User: What is the target, and where does the nanobody sit on it?

Target sequence: MLQKVDARGVSCPLPVVMTKKAIENTKGEIEVLVDNATARENIIRLVKNLGLSAKVTNVDDEYIIHISR

Starting nanobody: QWQLVESGGGLVQAGGSLRLSCTASGFTVSDYLMAWYRQTAGNEREWVAFIFSDGMTFYAKSVKGRFTISRDNAKNTVYLQMNSLKPEDTAVYYCATVVMLGVTRYEIHWGQGTPVTVSS

Predicted complex (target, then binder):
């Protein structure tokens, strides 16, 4: 089951915090949408530290981060 | 009643160090995300560093390598070790906790702030 998190338009540290909450609440895969490179980098580091996988797709000036276990 | 009390601010020369403390009451710091923010005159508060309940730490680009966030769970206290201070670090520093109510819903609880002045 895919869980989607729209974290655009929010300031750091909230995109990372929202992502971590989604990971804690979801048993399946997660897709996080962010609008800046700082959020992208922090989420990638979070995912790696948790032993999960992240794949990033860049669409215009936004990023889709797909997180899988 | 949740309270956050900052201490350790003051006047310091550029290149110097300070350690800020934030003691919590009403909740356990290791159960929540704890953060330091700062605010300069005429600007909005900006995040500086945060530590997740599991101990992971994140830093703003402007302070990475110079500042370290940590905690002492026995004292229910969060610290900000500030090294290699610059005049640009002059601000009121606030301790905060972010409480998630859902994936995208949250509350932020703020301390009263502790002023830091870095003179050249």
């Amino acid at each position: 089951m895919l869980q989607k998190v729209d974290a655009r338009g929010v300031s750091c540290p909230l995109p990372v915090v929202m992502t971590k909450k989604a990971i804690e609440n979801t048993k399946g895969e997660i897709e996080v949408l962010v609008d800046n490179a700082t959020a992208r980098e922090n989420i990638i580091r979070l995912v790696k530290n948790l032993g999960l996988s992240a794949k990033v797709t860049n669409v215009d000036d936004e990023y889709i981060i797909h997180i899988s276990r | 009643q949740w309270q956050l009390v900052e201490s350790g601010g003051g006047l310091v020369q550029a290149g110097g160090s300070l350690r800020l403390s934030c003691t919590a009451s009403g909740f356990t710091v290791s159960d929540y995300l704890m953060a330091w923010y700062r605010q300069t005159a005429g600007n909005e508060r900006e995040w500086v560093a945060f530590i997740f309940s599991d101990g992971m730490t994140f830093y703003a680009k402007s302070v990475k390598g110079r500042f370290t966030i940590s905690r002492d769970n026995a004292k229910n206290t969060v610290y900000l070790q500030m090294n290699s201070l610059k005049p640009e670090d002059t601000a009121v520093y606030y301790c905060a906790t972010v409480v998630m109510l859902g994936v995208t819903r949250y509350e932020i609880h703020w301390g009263q702030g502790t002023p830091v002045t870095v003179s050249s």

Model: The target is a bacterial UPF0033 domain-containing protein. Its site centers on helical residues from Leu14 to Asn25 and from Asn42 to Asn49, joined by loop residues Cys12 and Pro13 and strand residues Gln3 and Val5. Numbering is sequential along each chain, with no antibody scheme. All structures and outcomes here are predictions from a model, and none has been checked by experiment.

Each variant adds nanobody mutations to the incumbent, the best design so far, and is compared with it.

User: In the binder's CDR2, Phe52 rests against target Val16, Val17 and Lys20. What does F52Q do?

Model: Computed binding goes down. Gln52 only grazes target Val16, Lys20 and Leu46, although binder Ser53 gains a hydrogen bond to that lysine. A polar amide probably covers the valines less well than an aromatic ring.

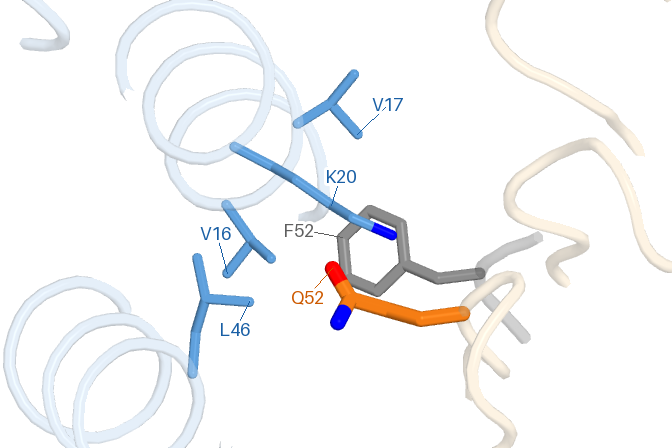
F52Q, with the old side chain in gray, the new one in orange, and target Val16, Val17, Lys20 and Leu46 in blue. Here and below, any dashes link polar atoms that lie close in one sampled model; the text counts only contacts that most of the models share.

User: What about L101Y in CDR3, where Leu101 has no lasting target contact?

Model: Computed binding is essentially unchanged, so the starting design stays. Tyr101 finds no steady partner either, which may explain the indifference, though binder Val103 picks up target Lys21.

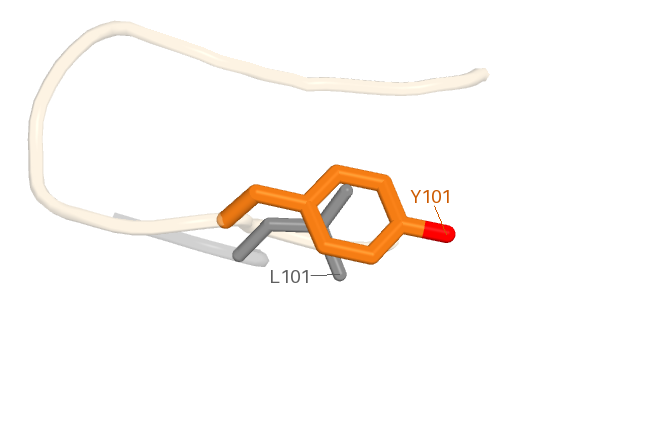
L101Y, with no target residue near enough to draw.

User: Binder Phe50 touches target Pro13 and Val16, Asp54 forms a salt bridge with target Lys20, and Met100 meets target Val17, Met18 and Lys21. How do F50I, D54R and M100L fare together?

Model: The calculation disfavors them. Ile50 loses target Val16, Arg54 loses the salt bridge, and Leu100 loses target Met18. Binder Val103 also leaves target Val5 and Ala22. Reduced packing and the reversed charge could both contribute.

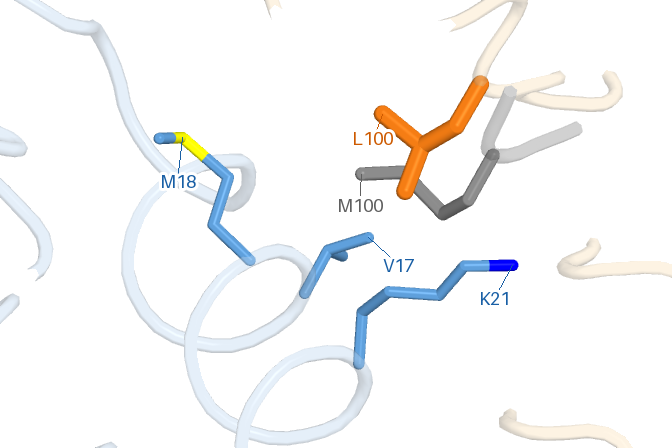
M100L beside target Val17, Met18 and Lys21.

User: And L33K, D54Y and T104W? Leu33 in CDR1 contacts target Val17, Asp54 pairs with target Lys20, and Thr104 brushes target Val5 and Met18.

Model: By the model, this variant is far less likely to bind. It cannot be placed reliably on the target, so its contacts are unknown. Removing an acid and adding a lysine near target Lys20 may hurt, but no mutation can be singled out.

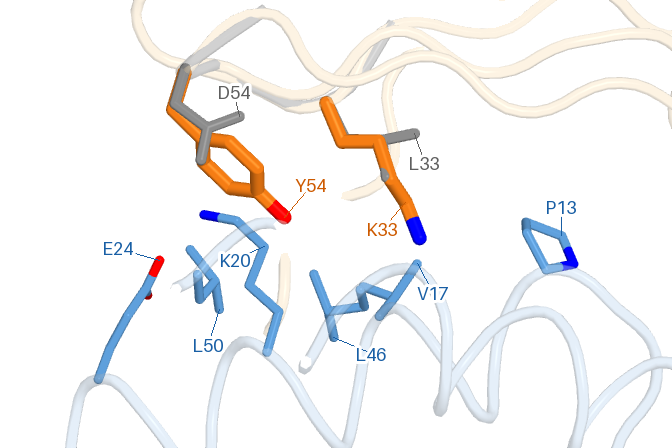
D54Y and L33K laid onto the earlier design's pose, with target residues including Val17, Lys20 and Glu24.

User: Binder Thr57 makes a backbone hydrogen bond to target Arg45, and Val103 sits against target Val5 and Ala22. What happens with T57D and V103I?

Model: Computed binding goes up, and this variant becomes the incumbent. Asp57 keeps the backbone bond, while Ile103 reaches target Gln3 and Lys21 as well as Val5 and Ala22. The larger side chain may fill that patch better, and the acid may complement the arginine, but their shares are not separable here.

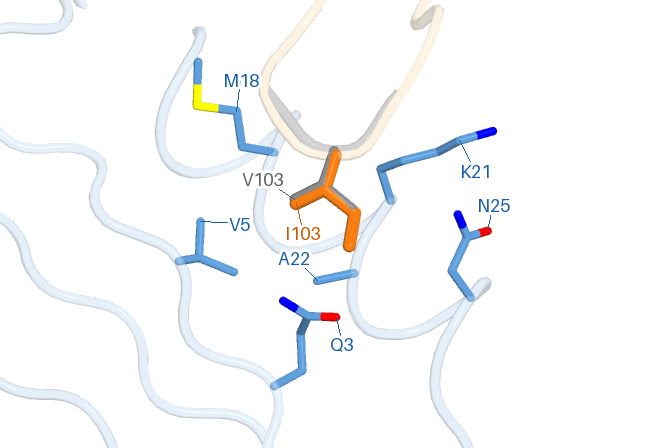
V103I among target Gln3, Val5, Met18, Lys21, Ala22 and Asn25.

User: How about M56N with Y106L? Met56 lies against target Lys20, Leu46, Asn49 and Leu50, and Tyr106 against target Leu14 and Met18.

Model: The pair is strongly disfavored by the calculation, and no dependable binding geometry emerges. Shrinking both side chains plausibly strips nonpolar cover from two parts of the site at once.

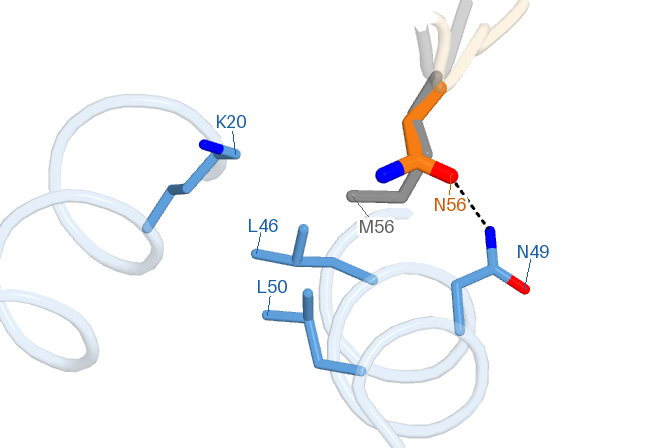
M56N with target Lys20, Leu46, Asn49 and Leu50.

User: Binder Met100 spans target Val17, Met18 and Lys21, while Gly102 just skims that lysine. What do M100L and G102S do?

Model: Computed binding drops sharply. Leu100 retains only target Val17, and Ser102 has no stable contact. Binder Ile103 loses target Lys21, and binder Thr104 loses target Met18, suggesting that this stretch of CDR3 sits less snugly.

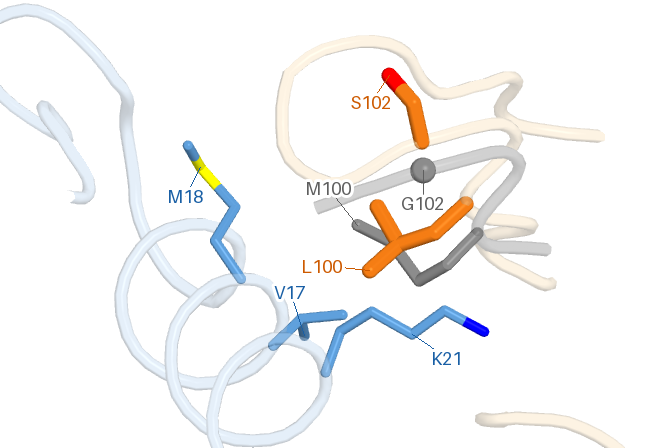
M100L and G102S near target Val17, Met18 and Lys21.

User: What of L33I, F50Y and G102T? In the incumbent, Leu33 touches target Val17, Phe50 covers target Pro13, Val16 and Val17, and Gly102 grazes target Lys21.

Model: The model rates this variant less likely to bind. Ile33 and Thr102 keep their predecessors' contacts, but Tyr50 loses target Val16. Its hydroxyl may suit that nonpolar patch poorly, though the other mutations could also matter.

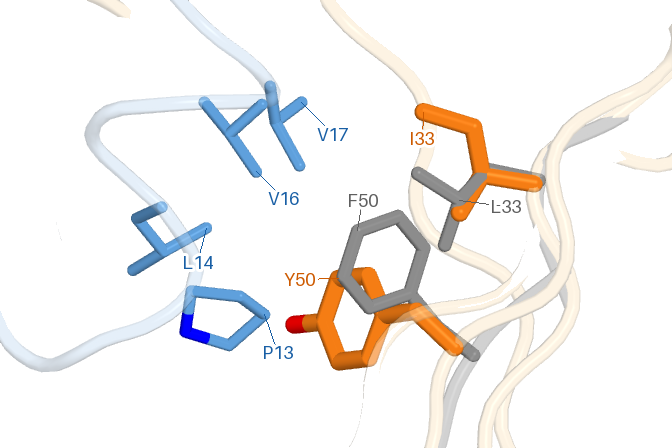
F50Y and L33I with target Pro13, Leu14, Val16 and Val17.

User: Suppose F50Y comes with D57E and Y106L instead. Phe50 has those same partners, Asp57 bonds to target Arg45, and Tyr106 covers target Leu14 and Met18.

Model: Computed binding goes down steeply. Glu57 keeps the backbone bond, but Tyr50 holds only target Pro13, and Leu106 only target Leu14. Binder Ile103 loses target Gln3 and Val5, and binder Lys64 comes near the similarly charged target Arg45. Thinner packing across the site is a likely cause.

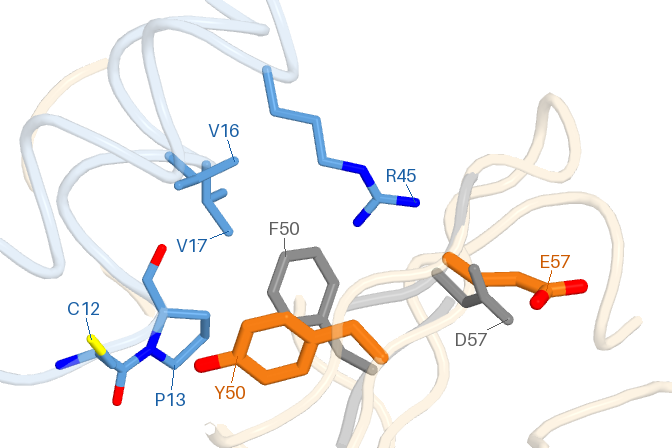
F50Y and D57E with target Cys12, Pro13, Val16, Val17 and Arg45.

User: Binder Ile103 nestles among target Gln3, Val5, Lys21 and Ala22. What does I103S do alone?

Model: It is disfavored by the calculation. Ser103 merely brushes target Met18, and binder Leu33, Trp47 and Thr104 each lose a contact. Serine is probably too small and polar for this patch.

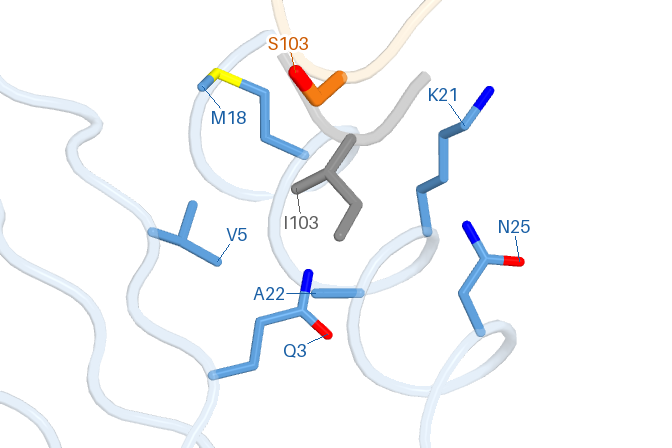
I103S among target Gln3, Val5, Met18, Lys21, Ala22 and Asn25.

User: And D57E alone, where Asp57 has its backbone hydrogen bond to target Arg45?

Model: Computed binding holds about level, and the incumbent keeps Asp57. Glu57 makes the same bond and carries the same charge, so the extra length seems to matter little.

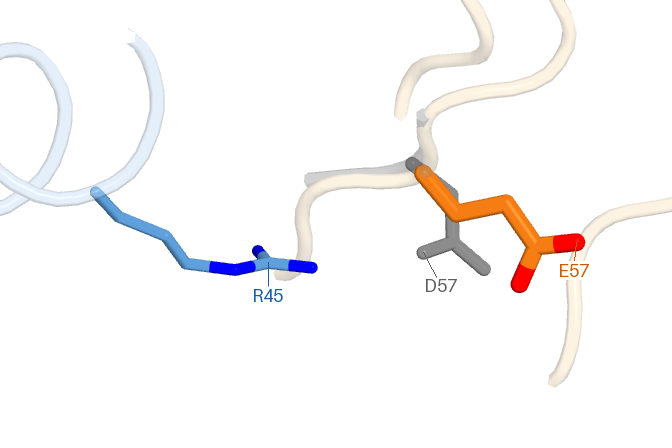
D57E beside target Arg45.

User: Binder Val98 in CDR3 only just reaches target Leu14. What comes of V98I?

Model: The calculation favors it, and Ile98 joins the incumbent. It now packs against target Leu14. The added carbon probably closes a small gap between nonpolar surfaces.

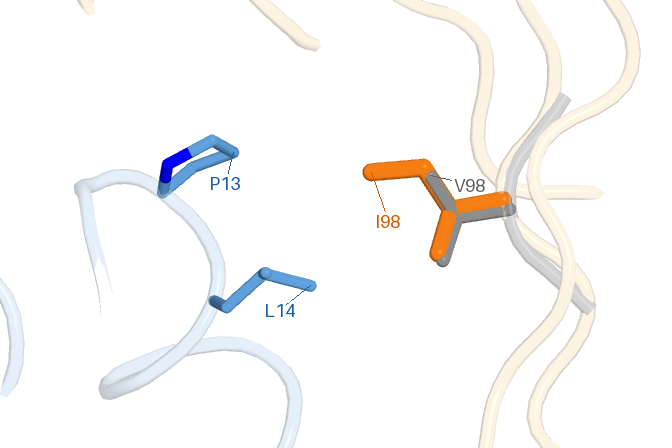
V98I next to target Pro13 and Leu14.

User: What about G102S by itself, given the glycine's light touch on target Lys21?

Model: The model sees no clear difference, so Gly102 stays. Ser102 touches that lysine just as lightly, though binder Tyr106 loses target Met18. Serine alone appears tolerable in this incumbent.

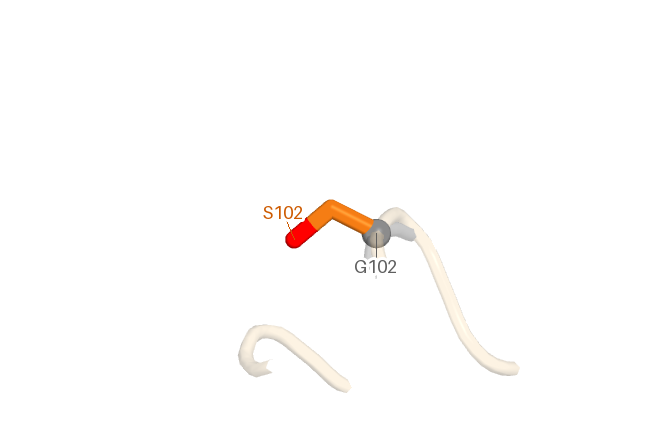
G102S, with no target residue close enough to show.

User: How do F52M, F58Y and I103R fare? Phe52 currently contacts target Val17 and Lys20; Phe58 meets target Val16, Asn42, Arg45 and Leu46; and Ile103 meets target Gln3, Val5, Lys21 and Ala22.

Model: Binding becomes much less likely, by the model. Met52 trades target Val17 for Val16, Tyr58 loses target Val16 and Leu46, and Arg103 only skims target Lys4 and Met18. Putting a hydroxyl and a positive charge where nonpolar groups packed may account for much of the loss.

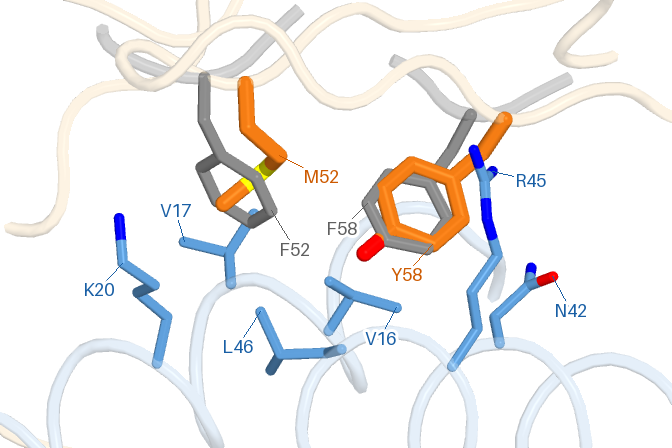
F58Y and F52M with target Val16, Val17, Lys20, Asn42, Arg45 and Leu46.

User: What does M100L do alone, with Met100 lying across target Val17, Met18 and Lys21?

Model: Computed binding falls. Leu100 misses target Met18, as in both earlier variants containing it. Binder Ile103 also loses target Gln3 and Lys21. Methionine's longer, unbranched chain probably follows this helix better than leucine can.

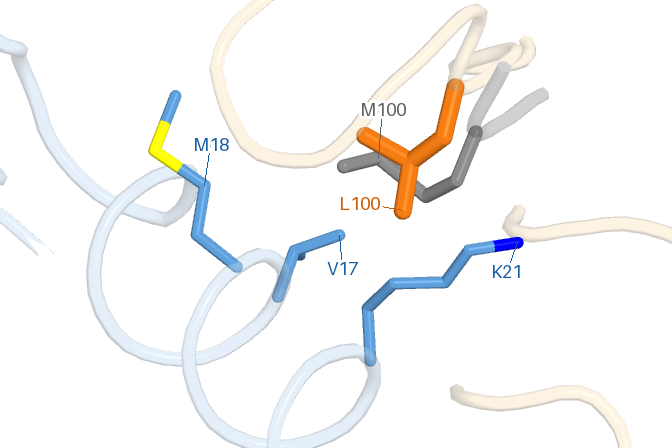
M100L against target Val17, Met18 and Lys21.

User: And L33D, L101P and E107K? Leu33 rests on target Val17, while Leu101 and Glu107 have no persistent target partners.

Model: This variant is more likely to bind, by the model, and all three mutations enter the incumbent. Asp33 only grazes target Val17, and Pro101 and Lys107 make no steady contact. Elsewhere, binder Met100 gains a backbone hydrogen bond to target Lys21, Ile98 reaches target Pro13, and Met56 swaps target Leu50 for Arg45. Binder Phe50 loses target Val16, and Asp57 loses a salt bridge to target Arg45. Proline might steady CDR3, but the contacts do not clearly explain the gain.

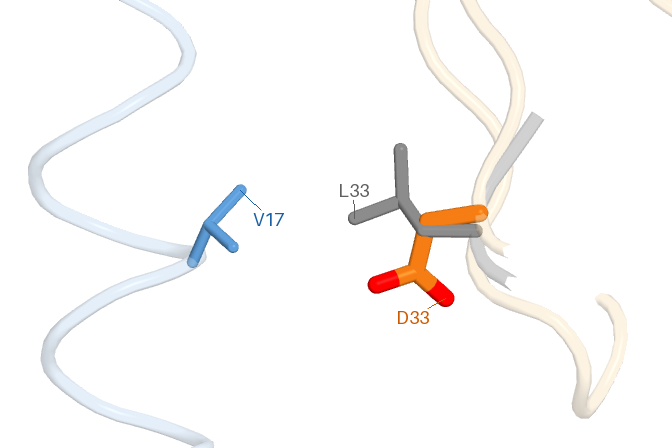
L33D beside target Val17.

User: What happens with M100P, G102S and I103S? Met100 has that backbone bond and covers target Val17, Met18 and Lys21; Gly102 brushes the lysine; and Ile103 contacts target Gln3, Val5, Lys21 and Ala22.

Model: The calculation heavily disfavors the combination. None of the new residues keeps a steady hold on the target. Two nonpolar anchors are probably lost together, and proline at binder position 100 may also distort the loop.

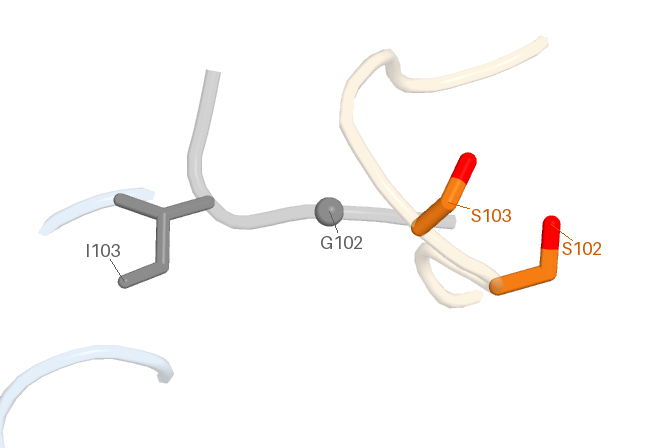
I103S and G102S, with the old binder laid onto the new pose and no target residue near enough to draw.

User: Binder Phe52 covers target Val16, Val17 and Lys20; Phe58 meets target Val16, Asn42 and Arg45; and Thr104 skims target Val5 and Met18. What about F52Q, F58W and T104L?

Model: Computed binding goes down a long way. Gln52 keeps only target Lys20, Trp58 adds target Leu46, and Leu104 has no lasting contact. Target Lys20 pairs with binder Asp33 and Ser53 in place of Asp54. As with F52Q alone, new polar bonds seem unable to make up for uncovering the valines, though the other mutations may add to the cost.

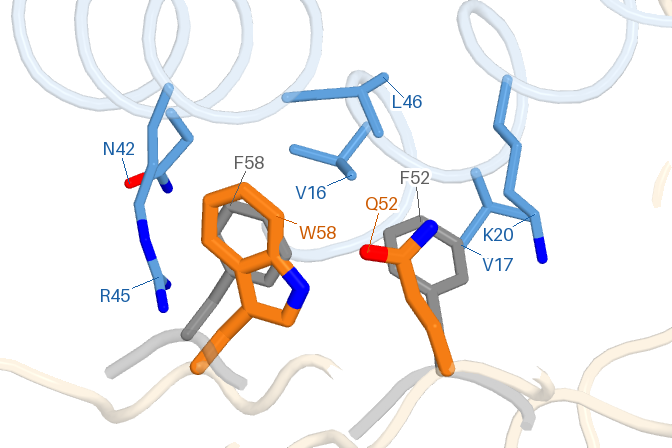
F58W and F52Q with target Val16, Val17, Lys20, Asn42, Arg45 and Leu46.

User: Which design comes out best overall?

Model: The incumbent carrying L33D, T57D, V98I, L101P, V103I and E107K. Its computed binding is far above that of the starting design, and its interface is predicted with confidence.

Final nanobody: QWQLVESGGGLVQAGGSLRLSCTASGFTVSDYDMAWYRQTAGNEREWVAFIFSDGMDFYAKSVKGRFTISRDNAKNTVYLQMNSLKPEDTAVYYCATIVMPGITRYKIHWGQGTPVTVSS

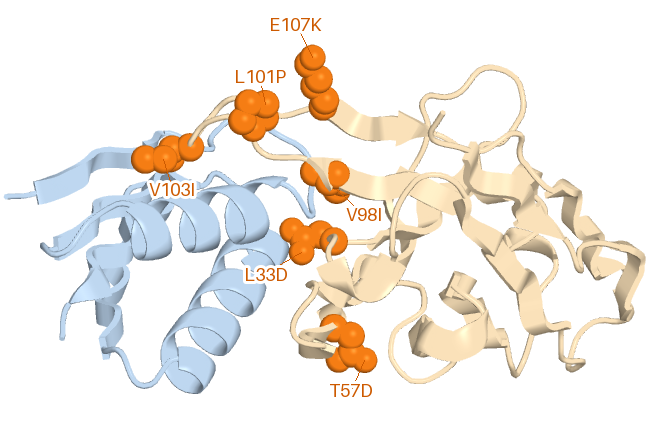
The whole final complex, with the target in pale blue, the binder in pale orange, and side chains that differ from the start as orange spheres.

User: So what does this target want from a binder?

Model: The predictions favor close nonpolar packing along its helices. In CDR3, that means isoleucine at 98 against target Pro13 and Leu14, methionine at 100 across target Val17, Met18 and Lys21, and isoleucine at 103 by target Val5 and Ala22. In CDR2, it means phenylalanine at 52 over target Val16 and Val17. Single mutations support each choice.

Binder Phe50, Met56, Phe58 and Tyr106 extend that packing, and Asp54 supplies an acid for target Lys20, though the evidence for keeping them comes from combined mutations. Framework Trp47 covers target Cys12 and Pro13 and is never varied. Binder position 57 makes a backbone bond to target Arg45 and accepts either acid, while 101 tolerates quite different side chains.

The predictions argue against glutamine at 52, serine at 103, and even the conservative leucine at 100. Less directly, they discourage adding hydroxyls to Phe50 or Phe58, shrinking Met56 or Tyr106, and removing the charge of Asp54.